The target was a DUF2442 domain-containing protein from Flavobacteriales.

Target sequence: MMTLIWVTKAEYVSDYKINFTFNTGEEVIVNLEQYLDDGIFLKLKKKDYFRNFKLNSWTVEWENGADFSPEFLYSLKPDKELIL

Starting binder sequence: QSLRELFARLFRIAREEKGYSHNPEYPARKIIYILMDEGIEDLAEEVMEVLEEFKNGEISYEELMENVIRLLREYYEAELQ

A model of the two together, with the target as the first chain:
Amino acid sequence: MMTLIWVTKAEYVSDYKINFTFNTGEEVIVNLEQYLDDGIFLKLKKKDYFRNFKLNSWTVEWENGADFSPEFLYSLKPDKELIL
Amino acid sequence: QSLRELFARLFRIAREEKGYSHNPEYPARKIIYILMDEGIEDLAEEVMEVLEEFKNGEISYEELMENVIRLLREYYEAELQ
Repeated sequence: MMTLIWVTKAEYVSDYKINFTFNTGEEVIVNLEQYLDDGIFLKLKKKDYFRNFKLNSWTVEWENGADFSPEFLYSLKPDKELIL
Repeated sequence: QSLRELFARLFRIAREEKGYSHNPEYPARKIIYILMDEGIEDLAEEVMEVLEEFKNGEISYEELMENVIRLLREYYEAELQ
């Protein structure tokens, strides 16, 4: 059985960075800048728009319908718990 | 939320949302999250299995979504009996 991952908390940090907490208890800051160059995500390049996200039951979403899957966000961890 | 309203939402996602270029699996995964949130865990698991086949390269995106639509339809029709 596949382990399901979802976002339990999301806090804006700066620029295009959001601090995600997952149901695993892991907390990671993800930089989403490189994923905003296409389609529905283009509007998120405006930082005021990017900052104005909401957390639904499993991930962040924006008013225009853009969202990122929790598994995708989780895959973007640079390291386990960021090397101190 | 009624069963009819829930499945109308799921079918819309399956037919109308496209995978993002960086995340083609997401429409199917979104359906899984919604099913889990609604407590329909057996169907969510079936969709997860088809999604894993897509992630492993065993089926195409088109095949993934055709299978997801079929699973949704079969479940919905069975529940209406």

Every structure here, and every gain, loss or lack of change, was estimated by computation rather than measured.

The first variant changed binder Glu52 to Met in helix 3, and the modelled interaction stayed about the same. The mutation traded a negative charge for a flexible hydrophobic side chain, but neither version had a reliable placement on the target, so there were no contacts to compare. The starting design remained the baseline.

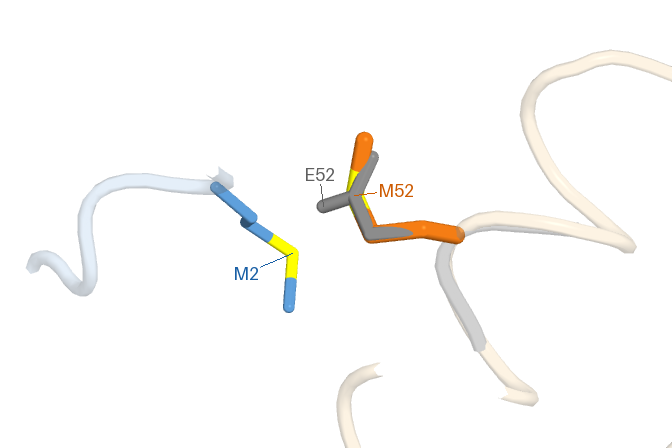
Glu52 to Met near target Met2, with the old binder laid onto the new pose, the old side chain in gray, the new one in orange and target residues in blue. These views use one predicted model apiece and draw its polar contacts as dashes; the description keeps to bonds found in a majority of the models.

Met36 to Gln, in binder helix 2, underperformed in silico and was dropped. Glutamine is similar in length to methionine but ends in a polar amide. The binding pose was uncertain before and after, so the decline could not be traced to a contact.

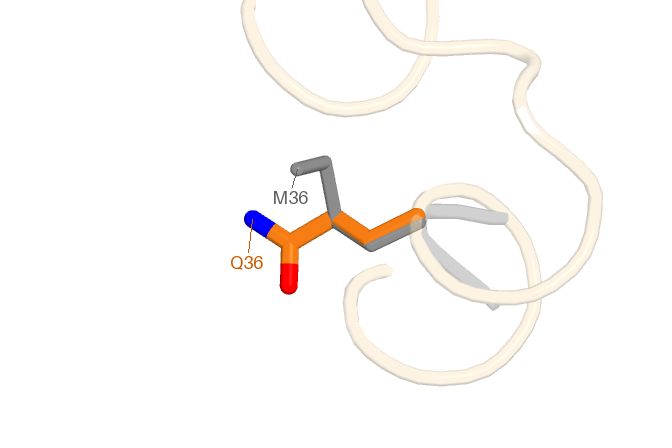
Met36 to Gln, with the old binder laid onto the new pose and no target residue close enough to draw.

With Lys30 to Met, also in helix 2, the modelled interaction got weaker. This kept a long side chain while removing its positive charge. The binder still had no dependable pose to explain the result, and the lysine stayed.

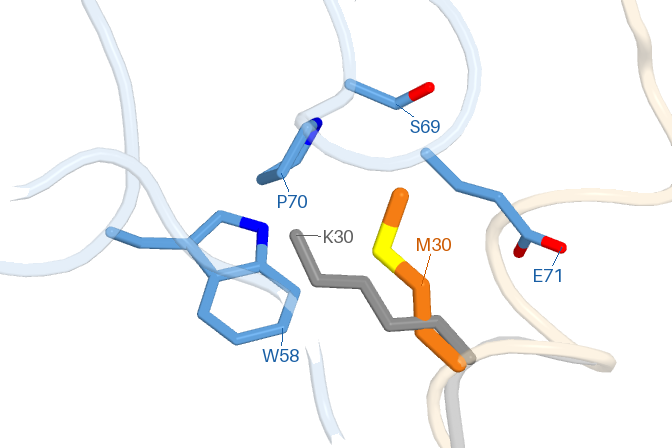
Lys30 to Met near target Trp58, Ser69, Pro70 and Glu71, with the old binder laid onto the new pose.

Glu45 to Ile in helix 3 performed about as well as the baseline in silico. Replacing an acid with a branched hydrophobic residue left the placement unresolved, and the mutation was not kept.

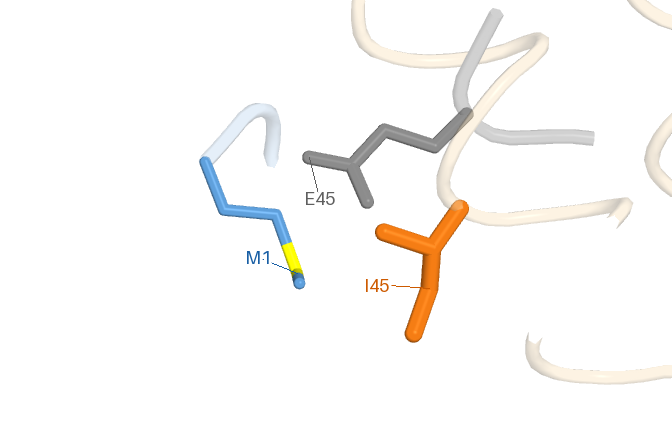
Glu45 to Ile beside target Met1.

Lys30 to Val weakened the modelled interaction and was discarded. Both hydrophobic replacements at this position had now fallen short, which may mean that the lysine's charge or polarity was useful, although without a trustworthy pose no partner could be assigned to it.

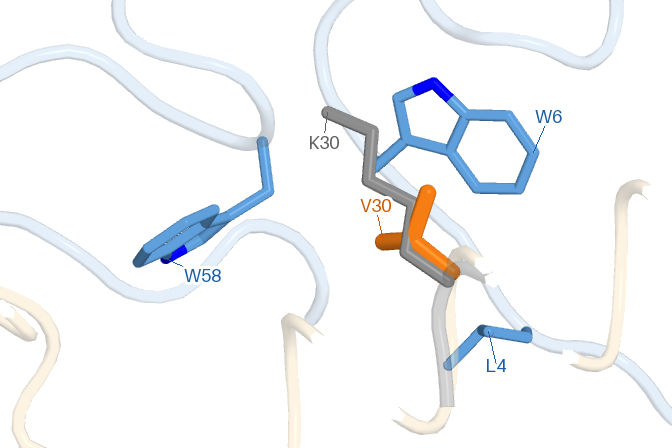
Lys30 to Val near target Leu4, Trp6 and Trp58, with the old binder laid onto the new pose.

The next variant combined Arg29 to Tyr in helix 2 with Asp42 to Glu in helix 3, and it outperformed the baseline in silico by a wide margin. The binder now adopted a well-defined pose. Tyr29 lay against target Met2 and Glu71, while Glu42 made no consistent contact with the target.

A tyrosine ring offers a broad surface to a methionine and to the aliphatic part of a glutamate, so it was a plausible contributor. Neither mutation was tested alone, however, and the gain belonged to the pair. Both went into the new baseline.

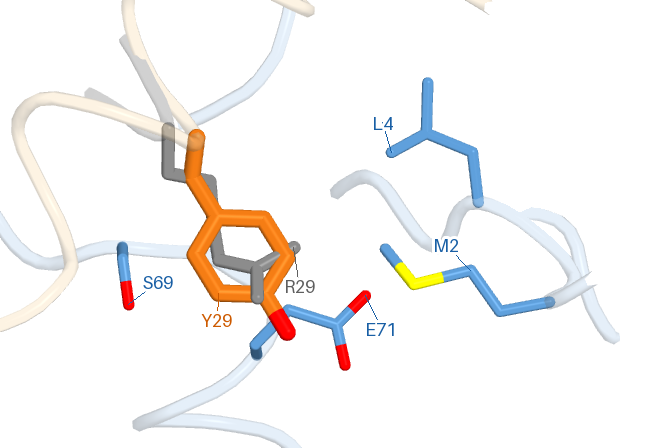
Arg29 to Tyr with target Met2, Leu4, Ser69 and Glu71.

The modelled interaction got stronger with Lys55 to Leu in helix 3. The lysine had made no lasting contact with the target, whereas the leucine packed against target Met2. A nonpolar side chain probably suited this exposed N-terminal methionine better than a charged one did. Leu55 was carried forward.

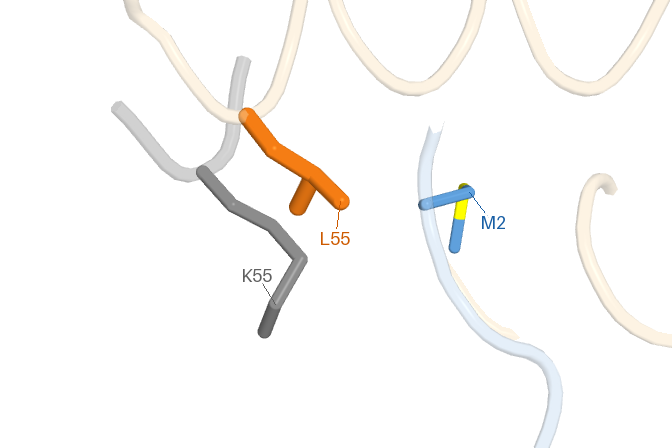
Lys55 to Leu next to target Met2.

Tyr29 to Leu underperformed in silico. The tyrosine in this baseline touched target Met2, Leu4 and Glu71, and the leucine retained only Glu71. Binder Tyr33 also lost a hydrogen bond to target Glu71.

Helix 3 picked up contacts with target Met1, through packing by Glu49 and a backbone hydrogen bond from Glu52, but these evidently did not compensate. Hydrophobicity alone seemed insufficient at position 29, where the ring's reach probably mattered. Tyr29 stayed.

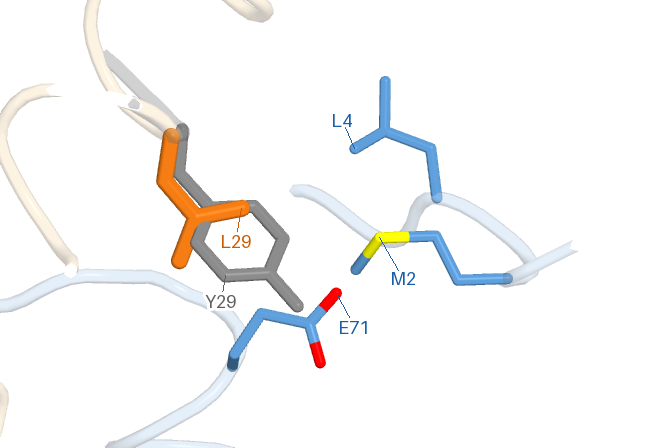
Tyr29 to Leu with target Met2, Leu4 and Glu71.

Changing Asn23 to Tyr, in the binder loop before helix 2, made the modelled interaction weaker. The asparagine had hydrogen-bonded to target Ser69 and packed on target Phe72. The tyrosine rested against Ser69, Glu71 and Phe72 but gave up the hydrogen bond.

Nearby, binder His22 gained contact with target Tyr35 and lost it with Phe68, and binder Tyr20 stopped packing on target Asp67. The bulky ring may have shifted the loop as well as removing a useful polar bond. The baseline was unchanged.

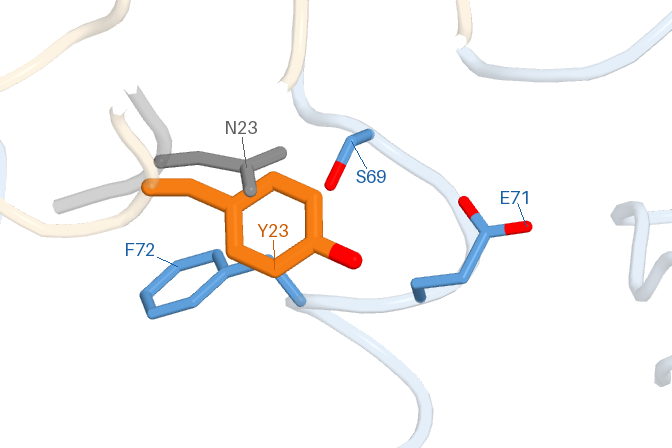
Asn23 to Tyr with target Ser69, Glu71 and Phe72.

Leu51 to Phe in helix 3 left the modelled interaction essentially level. Both side chains packed on target Met2, and binder Glu52 added a hydrogen bond to the backbone of target Met1. The position apparently had room for a larger hydrophobic group without benefiting from it, so leucine was retained.

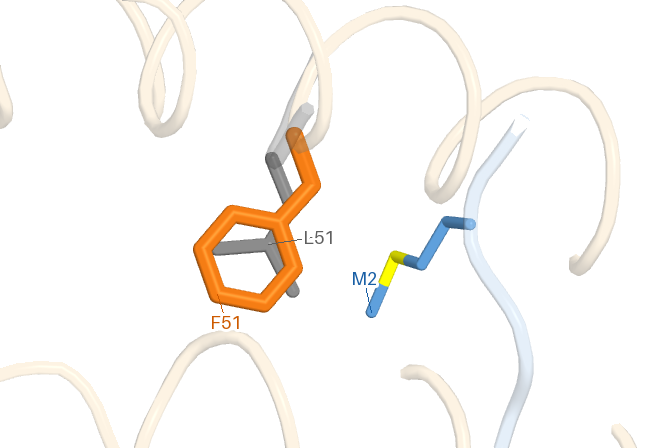
Leu51 to Phe beside target Met2.

Glu52 to Tyr underperformed the baseline in silico and was set aside. The glutamate had packed on target Met1, while the tyrosine settled against Met2. Binder Tyr29 lost its own contact with Met2, suggesting that the two rings competed for that residue.

Further away, binder Tyr33 lost its hydrogen bond to target Glu71 and Tyr20 its packing on target Asp67, though His22 reached target Tyr35. Methionine had been neutral here, but that was before the binder had a defined pose, so it said little about this arrangement.

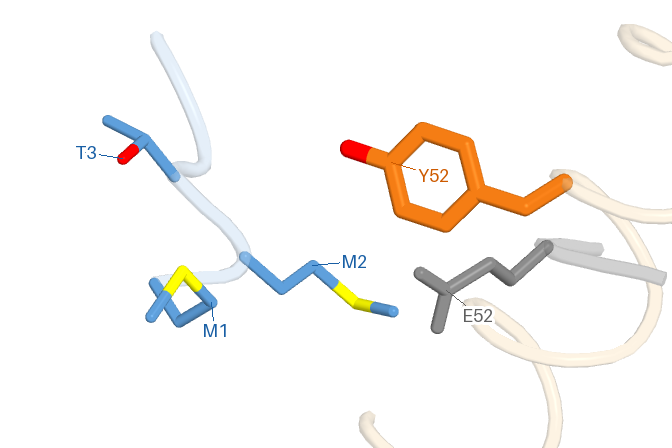
Glu52 to Tyr with target Met1, Met2 and Thr3.

For Asn23 to Asp, the modelled interaction got stronger, and the variant became the baseline. Aspartate kept both the hydrogen bond to target Ser69 and the packing on target Phe72. Binder His22 gained contact with target Tyr35, but that had also happened in variants that fared worse, so the contacts did not fully explain the gain.

One possibility is that a carboxylate accepted a better hydrogen bond from the serine than an amide did. Unlike tyrosine, it also preserved the compact shape of the original residue.

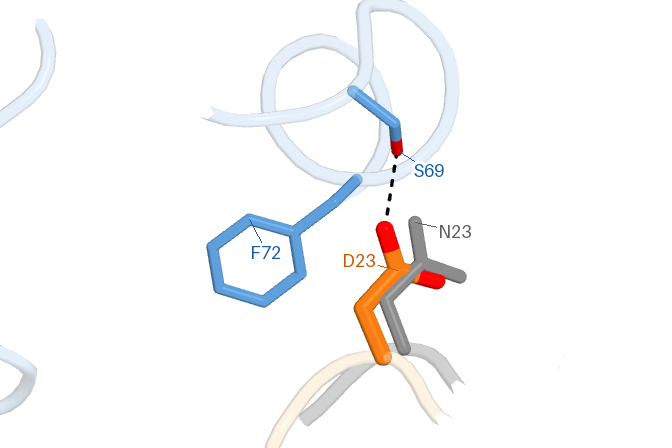
Asn23 to Asp with target Ser69 and Phe72.

Tyr20 to Phe in the loop, together with Tyr29 to Asp in helix 2, made the modelled interaction much weaker. The binder no longer had a reliable pose. In the baseline, Tyr20 had packed on target Phe41 and Asp67 and hydrogen-bonded to both the side chain and backbone of Asp67, while Tyr29 had covered target Met2 and Glu71.

Phenylalanine lacks the hydroxyl for those bonds, and aspartate replaced a ring with a negative charge at a position that had faced Glu71. Either could have been damaging, and this variant could not separate them. Neither was kept.

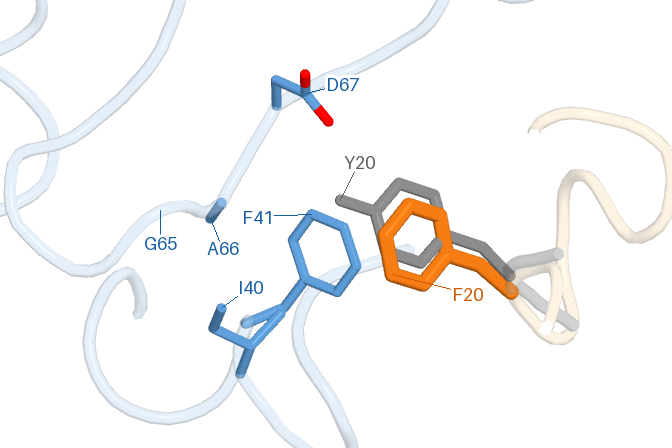
Tyr20 to Phe with target Ile40, Phe41, Gly65, Ala66 and Asp67.

Tyr33 to Met, in helix 2, underperformed badly in silico. The tyrosine had sat against target Leu4, Trp58 and Pro70, with a hydrogen bond to the backbone of target Ile5. Methionine kept Leu4 and Trp58 and added Trp6, but lost Pro70 and the hydrogen bond.

Binder Tyr29 took over both missing contacts, while Tyr20 lost its bond to the backbone of target Asp67. This rearrangement suggested that Tyr33 helped set the position of the binder, a job that a flexible side chain did poorly. The tyrosine stayed.

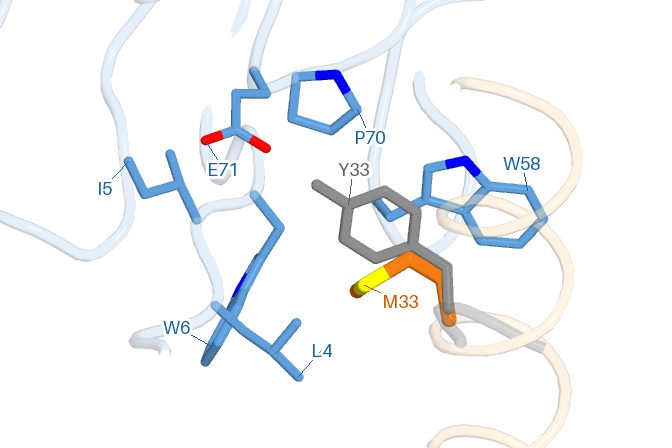
Tyr33 to Met with target Leu4, Ile5, Trp6, Trp58, Pro70 and Glu71.

The modelled interaction also became far weaker with Tyr33 to Lys, which was rejected. No dependable pose remained. The mutation removed the ring and its hydroxyl and put a charge at a position bordered by target Leu4, Trp58 and Pro70, where shedding water from an ammonium group would probably be costly.

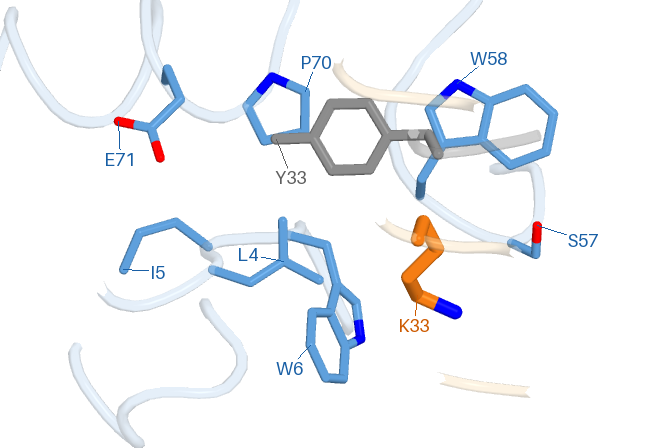
Tyr33 to Lys with target Leu4, Ile5, Trp6, Ser57, Trp58, Pro70 and Glu71.

A variant pairing Tyr33 to Phe with Leu51 to Gln strongly underperformed in silico. Phe33 preserved the packing on target Leu4, Trp58 and Pro70 and added Trp6, but could not hydrogen-bond to the Ile5 backbone. Gln51 lost the leucine's contact with target Met2.

Binder Glu52 also lost its packing and backbone hydrogen bond with Met2, and Tyr20 lost its bond to the target Asp67 backbone. The result was consistent with a need for the hydroxyl at 33, a hydrophobic residue at 51, or both. The baseline kept Tyr33 and Leu51.

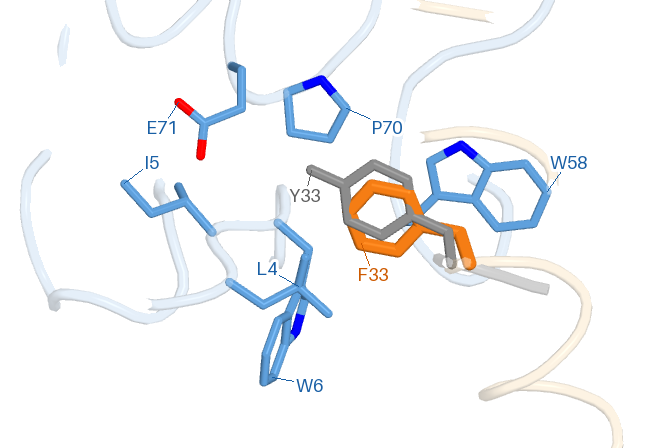
Tyr33 to Phe with target Leu4, Ile5, Trp6, Trp58, Pro70 and Glu71.

Tyr20 to Asn sharply weakened the modelled interaction. Asparagine still touched target Phe41, but all of the tyrosine's packing and hydrogen bonding with target Asp67 disappeared. New packing by binder Tyr26 on target Phe68 and by Lys30 on target Trp58 did not make up for it. The amide was probably too short to reach where the tyrosine hydroxyl had been, and it was not adopted.

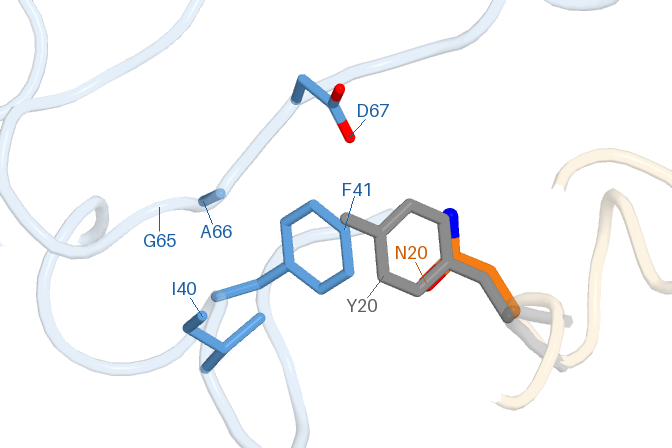
Tyr20 to Asn with target Ile40, Phe41, Gly65, Ala66 and Asp67.

With Tyr26 to His in helix 2, the variant fell far below the baseline in silico and was dropped. The tyrosine had hydrogen-bonded to target Trp58 and Asp67 and packed on Asp67 and Ser69. Histidine held on to the Asp67 bond and the Ser69 packing but lost the rest.

Binder Tyr20 also lost its hydrogen bonds to Asp67, and Glu52 its bond to the target Met2 backbone. The shorter ring apparently could not bridge Trp58 and Asp67, and the disturbance seemed to spread across the interface.

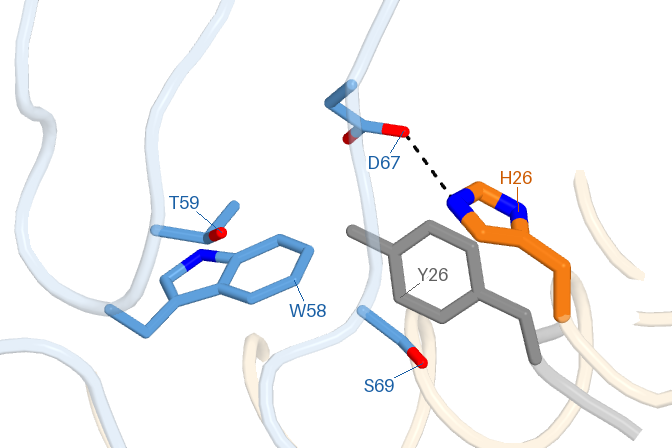
Tyr26 to His with target Trp58, Thr59, Asp67 and Ser69.

The best design overall carried Asn23 to Asp, Arg29 to Tyr, Asp42 to Glu and Lys55 to Leu. It far outperformed the starting binder in silico and had a confidently predicted interface.

Final binder sequence: QSLRELFARLFRIAREEKGYSHDPEYPAYKIIYILMDEGIEELAEEVMEVLEEFLNGEISYEELMENVIRLLREYYEAELQ

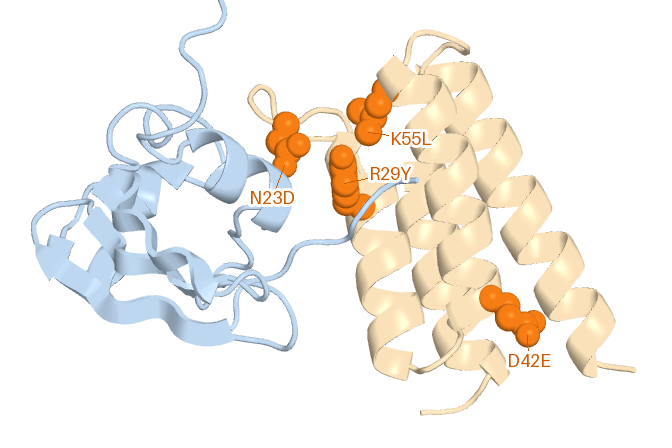
The whole final complex, with the target in pale blue, the binder in pale orange and side chains that differ from the start as orange spheres.

For this target, the predictions favored tyrosines that both packed and hydrogen-bonded against a site made mostly of loops. Binder Tyr20 joined target Phe41 and Asp67, Tyr26 bridged target Trp58 and Asp67, and Tyr33 covered target Leu4, Trp58 and Pro70 while bonding to the Ile5 backbone. Position 29 also favored tyrosine, against target Met2 and Glu71. At position 23, the preference was for a small hydrogen-bond acceptor facing target Ser69, with aspartate the best tried.

Around target Met2, the predictions favored hydrophobic side chains on helix 3: leucine or phenylalanine at 51 and leucine at 55, although Leu55's direct contact did not persist in the final model. Glu52 served there by packing on Met1 and Met2 and bonding to the Met2 backbone. Other binder contacts were never varied, so their preferences remained open. These were His22 against target Tyr35, Phe41, Phe68 and Phe72, Ile32 on Leu4, Ile34 on Trp58, Asp37 on Ser57 and Met48 on Met2.

The changes to avoid, going by these predictions, were shrinking the interface tyrosines, placing a positive charge at 33, and introducing a bulky tyrosine at 23 or 52. Removing only a tyrosine's hydroxyl also looked risky, though that was tested only alongside other mutations.